# Refining a minibinder against TsaE

The target was TsaE from a Gammaproteobacteria bacterium, a protein involved in the threonylcarbamoyladenosine modification of tRNA.

Target sequence: MTSSYLHTYYYLSDTFHYTKIFNKINFKRGSSVIIYLHGQVGAGKTTFVKTYLNYLEKNSEITSPTFSLINEYTMKDIKIFHYDLYRISSVKELYEIGIDYYFEQEGLHFIEWPDKFINELPAASFAIHFKLLDNSRLIKISQKK

Starting binder, 65 residues: EPKYVIVQVINEDGKPLTFQVPAVEADDELDRMKQILKEILKELKERGLEDFLKFIKLKILKYIN

Structure prediction before any mutation:
């Protein structure tokens, strides 16, 4: 069974152009929204999330979840969870960090490196593929219809 | 299943250019993204946006070859 997705490609010459697409993409399409972030190291996944958080509320203390695995934020009326699953090696380890507790919470869930655990993660509302092209990026945003 | 995908090109001055290109079939996402870049260049050429085409092509040529 295939889900229908709307695909939009963005060619961005610079990473701070991300703000130009945030108001075109309404991530809040319900009480809980799952956003997969795909791409190689350095492709702009973490920067995308950090830029979005700053777009919502400037001067927030925003850190990478690479070592903490999960960071959570409350930005005004929006709860946001930022996951980096790169260092998780097994499904057992995924559950040992308490992933279920976080996924049950309402909010936006940005998940970096979802591929190894696609069958254990909630279905995506959005999937974003990042490709770095010298100093520009091609980004594919797939939105579940 | 869609015949076309939406493309938005955001250049250095921040003005978006929005159009559609044919959807492409590919074995993996990297190859699909390469083919979409070729379609973007083709559409820019067909619209006569030669100066913009030159800048974009130079940035991505080694990726699509």
């Amino acid at each position: 069974m295939t889900s229908s997705y709307l695909h939009t490609y963005y060619y961005l010459s610079d990473t701070f152009h991300y703000t130009k697409i945030f108001n075109k993409i309404n991530f809040k399409r319900g009480s809980s929204v799952i956003i997969y972030l795909h791409g190689q190291v350095g492709a702009g996944k973490t920067t995308f999330v950090k830029t979005y958080l700053n777009y919502l509320e400037k001067n927030s203390e925003i850190t990478s979840p690479t070592f903490s695995l999960i960071n959570e934020y409350t930005m005004k009326d929006i709860k946001i969870f930022h996951y980096d699953l790169y260092r998780i090696s097994s499904v057992k380890e995924l559950y040992e960090i308490g992933i279920d507790y976080y996924f049950e919470q309402e909010g936006l869930h940005f998940i970096e490196w979802p591929d190894k655990f696609i069958n254990e993660l909630p279905a995506a509302s959005f999937a974003i593929h990042f490709k770095l092209l010298d100093n520009s990026r091609l980004i594919k945003i797939s939105q579940k219809k | 299943e869609p015949k076309y995908v939406i493309v938005q090109v955001i250049n250095e001055d921040g003005k978006p250019l929005t159009f559609q290109v044919p959807a492409v079939e590919a074995d993996d996402e990297l190859d699909r993204m390469k083919q979409i870049l070729k379609e973007i260049l083709k559409e820019l050429k067909e619209r006569g946006l030669e100066d913009f085409l030159k800048f974009i092509k130079l940035k991505i040529l080694k990726y699509i070859n």

All structures and outcomes here were computed, and none has been tested experimentally.

The starting binder laid its first strand alongside a target strand, making backbone hydrogen bonds to target Tyr9 and Tyr11. Its first helix covered target Tyr9, His129, Lys131, Leu133, Leu138 and Lys140, while its second helix rested on target Tyr11 and Leu133. Each round made two substitutions in the best binder so far, called the parent.

## Round 1: Gly14Val/Leu37Trp

Binder Gly14, in the second strand, grazed target His17 and Lys20, while Leu37, in the first helix, packed against target Leu133 and Leu138. Relative to the parent, Gly14Val/Leu37Trp lowered predicted affinity and was discarded.

No reliable binding pose emerged. Tryptophan may have been too bulky for the space beside the target leucines, or valine may have strained a backbone that needed glycine's flexibility.

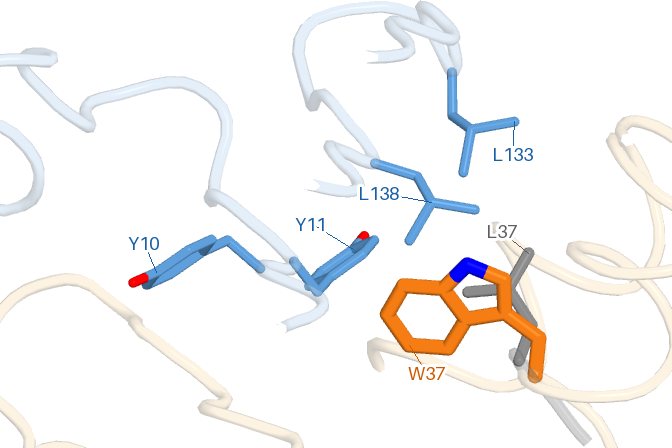
Leu37Trp near target Tyr11, Leu133 and Leu138, with the old side chain in gray, the new one in orange and target residues in blue. In every panel, a dashed line is a polar contact in that particular model; only those that persist from model to model count as bonds in the text.

## Round 2: Gln8Val/Glu12Ser

In the first strand, binder Gln8 made backbone hydrogen bonds to target Tyr9 and Tyr11 and lay against target Tyr10 and Lys24. Binder Glu12, in a loop, only brushed target Ser13 and His17. Gln8Val/Glu12Ser was predicted to improve binding, and this variant became the parent.

Val8 kept the strand pairing and the contact with target Tyr10, though not Lys24, and Ser12 gained a backbone hydrogen bond to target Ser13. Valine's preference for strands and the added bond could each have helped.

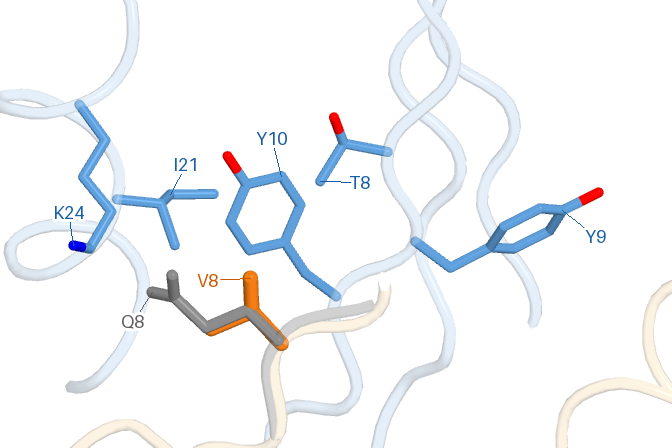
Gln8Val with target Tyr9, Tyr10 and Lys24.

## Round 3: Glu1Lys/Leu37Phe

Binder Glu1, at the chain's tip, skimmed target His7, and Leu37 sat against target Leu133 and Leu138. With Glu1Lys/Leu37Phe, modelled binding dropped sharply, so the parent stayed.

The variant had no dependable pose. Because position 1 was peripheral, the likelier cause was a rigid aromatic ring fitting poorly in leucine's place.

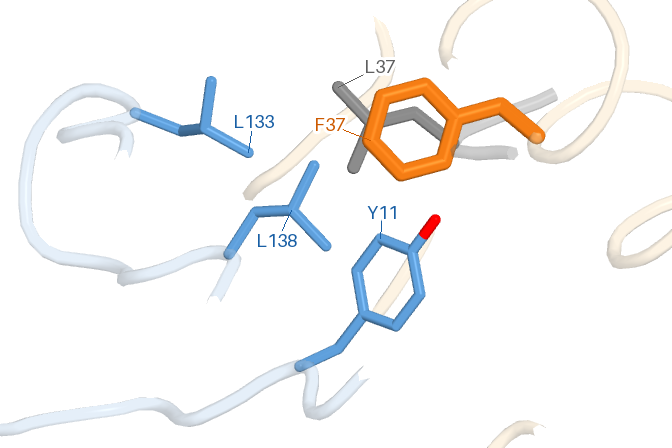
Leu37Phe with target Tyr11, Leu133 and Leu138.

## Round 4: Val7Leu/Lys59Thr

Binder Val7, in the first strand, lightly touched target Tyr9. Binder Lys59, in the second helix, hovered near target Tyr11, Ser13 and the stretch from Leu133 to Ser136. Val7Leu/Lys59Thr was expected to leave binding essentially unchanged and was not kept.

Leu7 packed against target Tyr9 and Thr59 against target Leu133, but binder Glu29 and Arg32 lost their hold on Tyr9. The gains and losses may have cancelled.

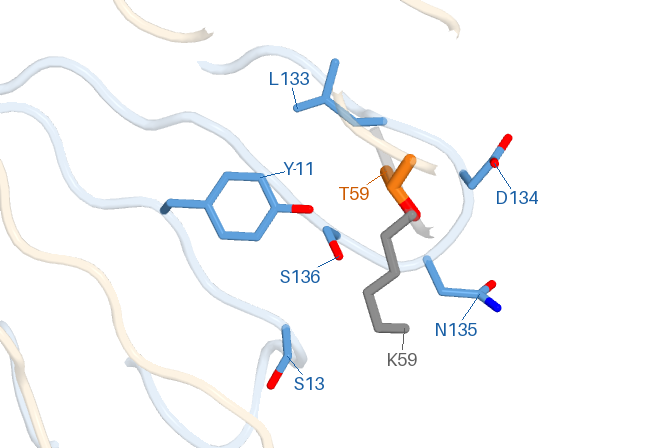
Lys59Thr with target Tyr11, Leu133 and Asn135.

## Round 5: Ile40Phe/Ile56Lys

Binder Ile40 and Ile56, one from each helix, both rested on target Tyr11. When modelled, Ile40Phe/Ile56Lys appeared to impair binding, and the parent was retained.

The binder adopted another pose, with Phe40 against target Phe67 and Lys56 lacking a stable partner. Adding bulk and charge around target Tyr11 plausibly spoiled its hydrophobic cover.

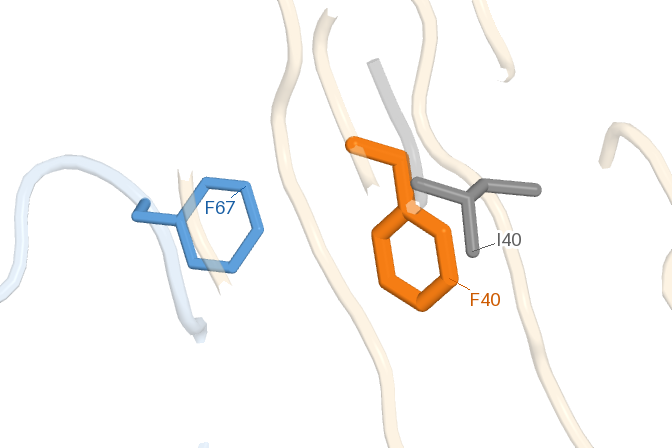
Ile40Phe with target Phe67, the old binder laid onto the new pose.

## Round 6: Glu29Arg/Tyr63Ala

Binder Glu29, in the first helix, formed a salt bridge with target Lys140 and a hydrogen bond with target Tyr9. Binder Tyr63, in the second helix, lay against target Leu133 and hydrogen-bonded to target Asp134. Against the parent, Glu29Arg/Tyr63Ala greatly lowered predicted affinity and was set aside.

No pose could be assigned with confidence. Arginine would bring positive charge toward target Lys140, and alanine would remove the ring's packing and hydrogen bonding. Either could have been costly.

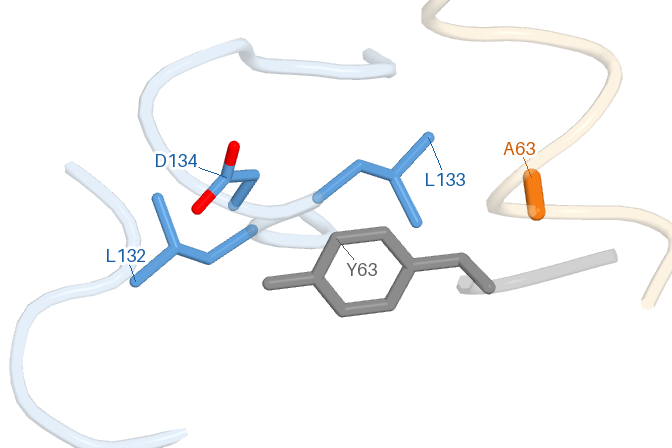
Tyr63Ala with target Leu133 and Asp134.

## Round 7: Ile6Pro/Ile10Val

Both positions lay in the binder's pairing strand. Ile6 touched target Thr8 and made backbone hydrogen bonds to target His7 and Tyr9. Ile10 bonded through its backbone to target Tyr11 and Ser13 and packed against target Leu12, His17 and Lys20. Ile6Pro/Ile10Val strengthened predicted binding, giving a new parent.

Val10 preserved all of isoleucine's contacts. Pro6, which has no amide hydrogen, gave up the bond to target His7 but held Thr8 and Tyr9. The contacts do not clearly explain the gain, although proline may have stiffened the strand.

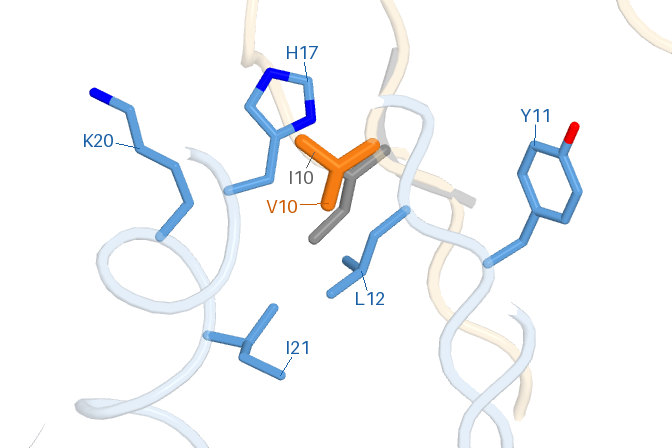
Ile10Val with target Leu12, His17 and Lys20.

## Round 8: Leu17Val/Arg32Glu

Binder Leu17, in the second strand, had no lasting contact with the target. Binder Arg32, in the first helix, sat close to the similarly charged target Lys140. With Leu17Val/Arg32Glu, predicted binding rose, and both substitutions were carried forward.

Glu32 formed a salt bridge with target Lys140, replacing the one from binder Glu29, and also packed against and hydrogen-bonded to target Tyr9. Val17 stayed clear of the target. Turning repulsion into attraction was the most plausible explanation, though it was not tested alone.

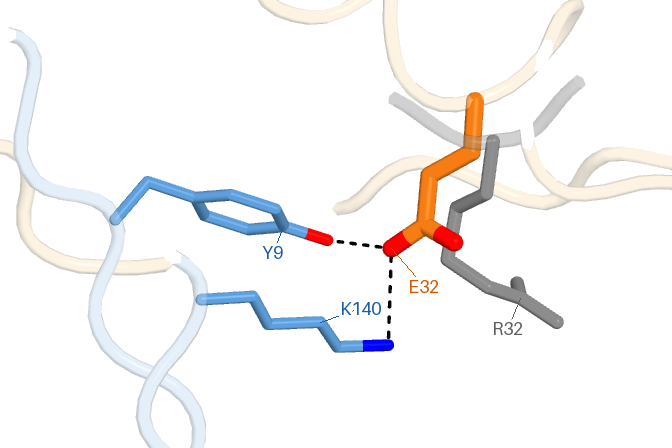
Arg32Glu with target Tyr9 and Lys140.

## Round 9: Glu1Gly/Lys3Glu

Binder Glu1 and Lys3, in the N-terminal loop, made no steady contact with the target. Glu1Gly/Lys3Glu was predicted to leave binding much as it was, and the parent stood.

Neither new residue engaged the target, suggesting that charge mattered little this far from the interface.

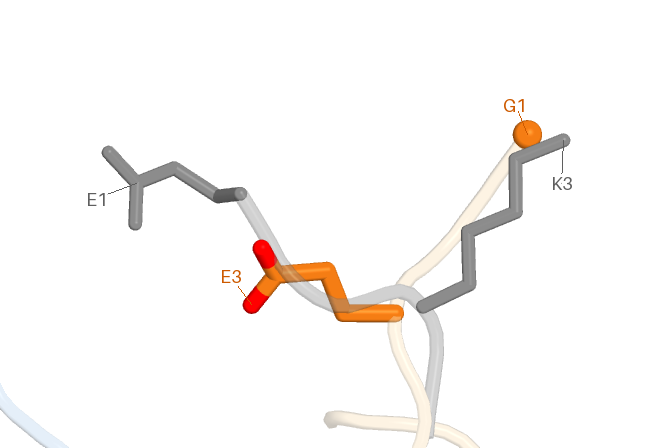
Glu1Gly/Lys3Glu, the old binder laid onto the new pose, with no target residue close enough to draw.

## Round 10: Gln20Glu/Ile36Val

Binder Gln20, in the second strand, was away from the target, whereas Ile36, in the first helix, packed against target Tyr9 and Leu138. In the model, Gln20Glu/Ile36Val seemed not to affect binding and was not adopted.

Val36 reached the same partners, and Glu20 remained uninvolved. Position 36 apparently tolerated a slightly smaller branched side chain.

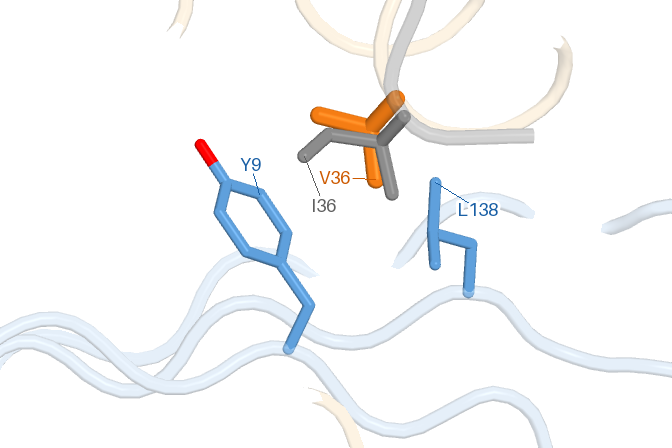
Ile36Val with target Tyr9 and Leu138.

## Round 11: Val7Ala/Lys59Leu

Binder Val7 grazed target Tyr9, and Lys59 made glancing contact with target Tyr11, Ser13, Asn135 and Ser136. Compared with the parent, Val7Ala/Lys59Leu reduced computed affinity and was rejected.

Ala7 still only brushed target Tyr9. Leu59 settled against target Tyr11, but binder Leu37 lost target Leu133 and Leu138, and binder Met33 lost target Lys131. The new packing may have come at the expense of a better fit along the first helix.

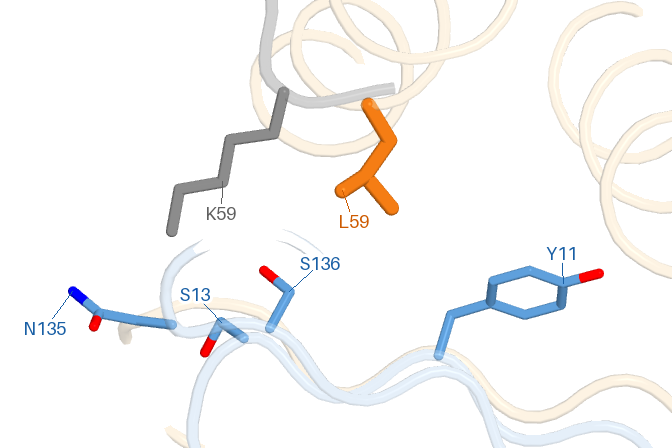
Lys59Leu with target Tyr11, Ser13, Asn135 and Ser136.

## Round 12: Val7Asn/Glu29Lys

Binder Val7 lay at the edge of target Tyr9, and Glu29 now rested on target His129. Val7Asn/Glu29Lys was predicted to impair binding severely, so the parent remained.

No credible pose was found. Asparagine suits strands poorly and may have unsettled the pairing. Lysine, like the earlier arginine, may have been repelled by target Lys131 and Lys140.

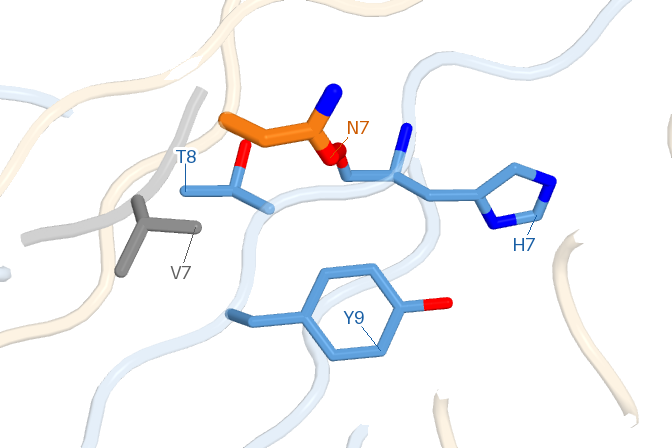
Val7Asn with target His7, Thr8 and Tyr9.

## Round 13: Pro16Trp/Thr18Gln

Binder Pro16 and Thr18, in the second strand, both just reached target Lys24. With Pro16Trp/Thr18Gln, modelled binding held steady, and the parent was kept.

Trp16 packed against target Lys24, while Gln18 only skimmed it. Covering a flexible lysine at the rim of the interface seemed to offer little.

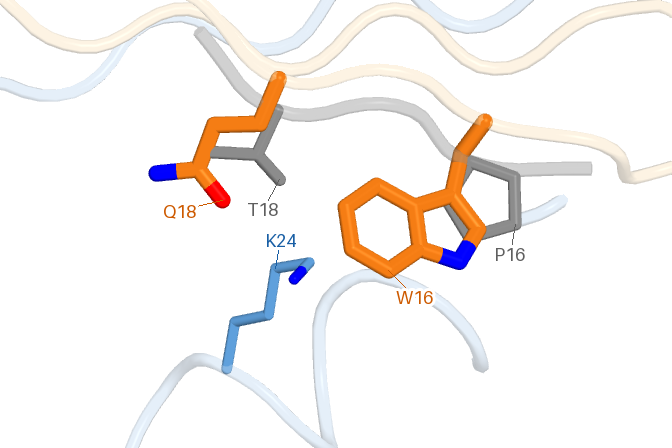
Pro16Trp/Thr18Gln with target Lys24.

## Round 14: Val8Ile/Asp13Tyr

Binder Val8 paired with target Tyr9 and Tyr11 and packed against target Tyr10 and Lys24. Binder Asp13, in a loop, brushed target His17. Val8Ile/Asp13Tyr was expected to compromise binding and was dropped.

Ile8 kept the pairing but lost target Lys24, and Tyr13 found no steady partner. Valine may have fitted better, or the loop may have preferred aspartate; the contacts did not settle which.

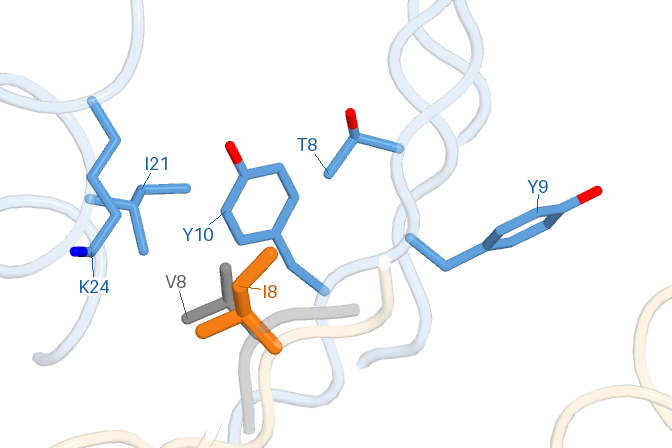
Val8Ile with target Tyr9, Tyr10 and Lys24.

## Round 15: Ile36Leu/Ile40Gln

In the binder's first helix, Ile36 lay against target Tyr9 and Leu138, and Ile40 lightly touched target Tyr11 and Leu138. When modelled, Ile36Leu/Ile40Gln appeared to weaken binding greatly and was discarded.

The pose became uncertain. Glutamine brought a polar group to a hydrophobic patch, and leucine, branching differently from isoleucine and valine, may have fitted badly.

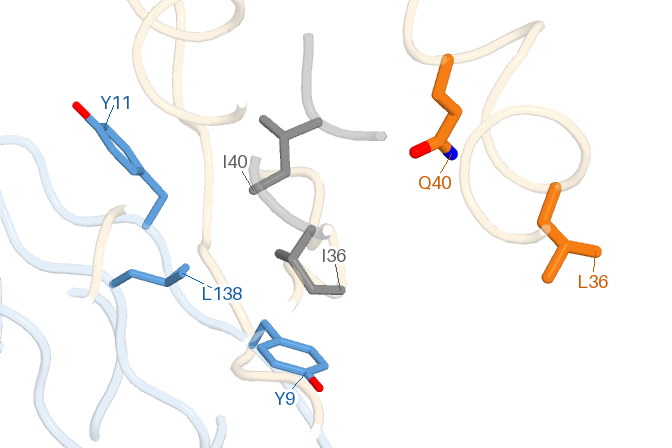
Ile36Leu/Ile40Gln with target Tyr9, Tyr11 and Leu138, the variant laid onto the earlier design's pose.

## Round 16: Leu37Val/Tyr63His

Binder Leu37 packed against target Tyr11, Leu133 and Leu138, and Tyr63 also covered target Leu133. With the parent as baseline, Leu37Val/Tyr63His cut predicted affinity steeply and was not retained.

Val37 reached only target Leu138, His63 made no stable contact, and binder Lys62 lost its salt bridge to target Asp134. Uncovering target Leu133 from both sides probably drove the decline.

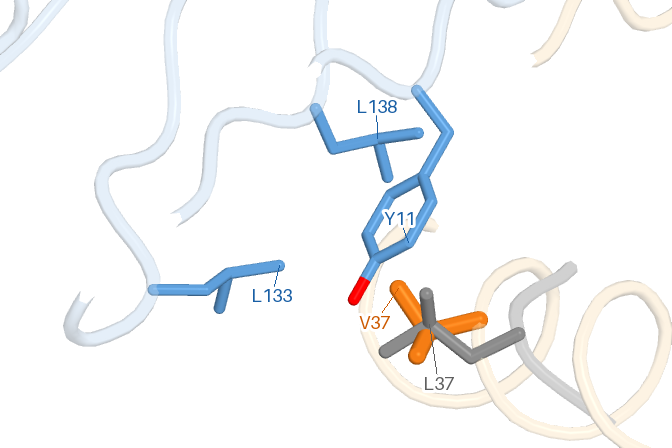
Leu37Val with target Tyr11, Leu133 and Leu138.

## Round 17: Val8Trp/Leu37Ile

Binder Val8 sat in the paired strand against target Tyr10 and Lys24, while Leu37 spanned target Tyr11, Leu133 and Leu138. Val8Trp/Leu37Ile was predicted to impair binding, leaving the parent in place.

Trp8 kept valine's contacts, but Ile37 touched only target Leu138. Since both larger and differently branched replacements had fared poorly, leucine's particular shape seemed important, though it was never changed alone.

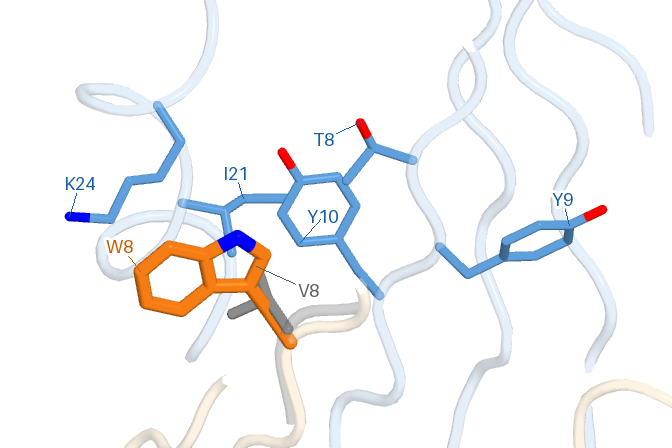
Val8Trp with target Tyr9, Tyr10 and Lys24.

## The final design

The best design came from round 8 and carried Ile6Pro/Gln8Val/Ile10Val/Glu12Ser/Leu17Val/Arg32Glu. It was predicted to bind far better than the starting design, with a confidently modelled interface.

Final sequence: EPKYVPVVVVNSDGKPVTFQVPAVEADDELDEMKQILKEILKELKERGLEDFLKFIKLKILKYIN

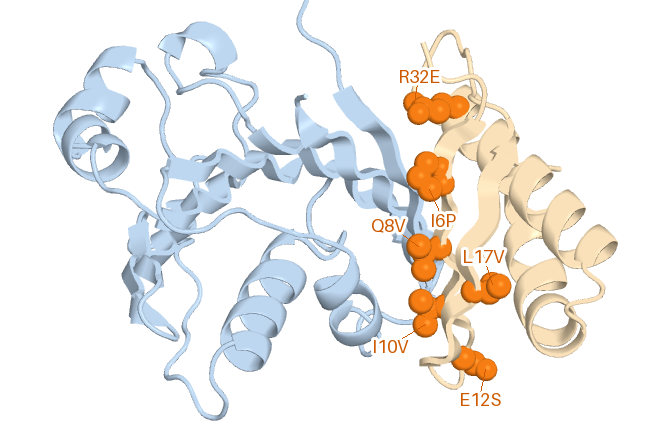
The final complex, with the target in pale blue, the binder in pale orange and side chains that differ from the start as orange spheres.

## What this target wants

Because substitutions came in pairs, preferences at single positions remain inferences. The predictions favor a binder strand whose backbone pairs with target Tyr9, Tyr11 and Ser13, with proline at binder position 6, compact valines at 8 and 10, and serine at 12.

They also favor close hydrophobic cover over target Tyr9, Tyr11, Leu133 and Leu138. In the binder, that meant methionine at 33, isoleucine or valine at 36, leucine at 37, isoleucines at 40, 56 and 60, and tyrosine at 63. Glutamate at 32 complemented target Lys140 and Tyr9, while binder Lys62 paired with target Asp134.

The predictions argue against positive charge at binder positions 29 and 32, replacing Leu37 or Tyr63, shrinking Val7 or making it polar, and putting polar or oversized groups into the hydrophobic patch. Extra contact at the rim brought no predicted gain, and designs that gave up central packing were modelled to bind worse.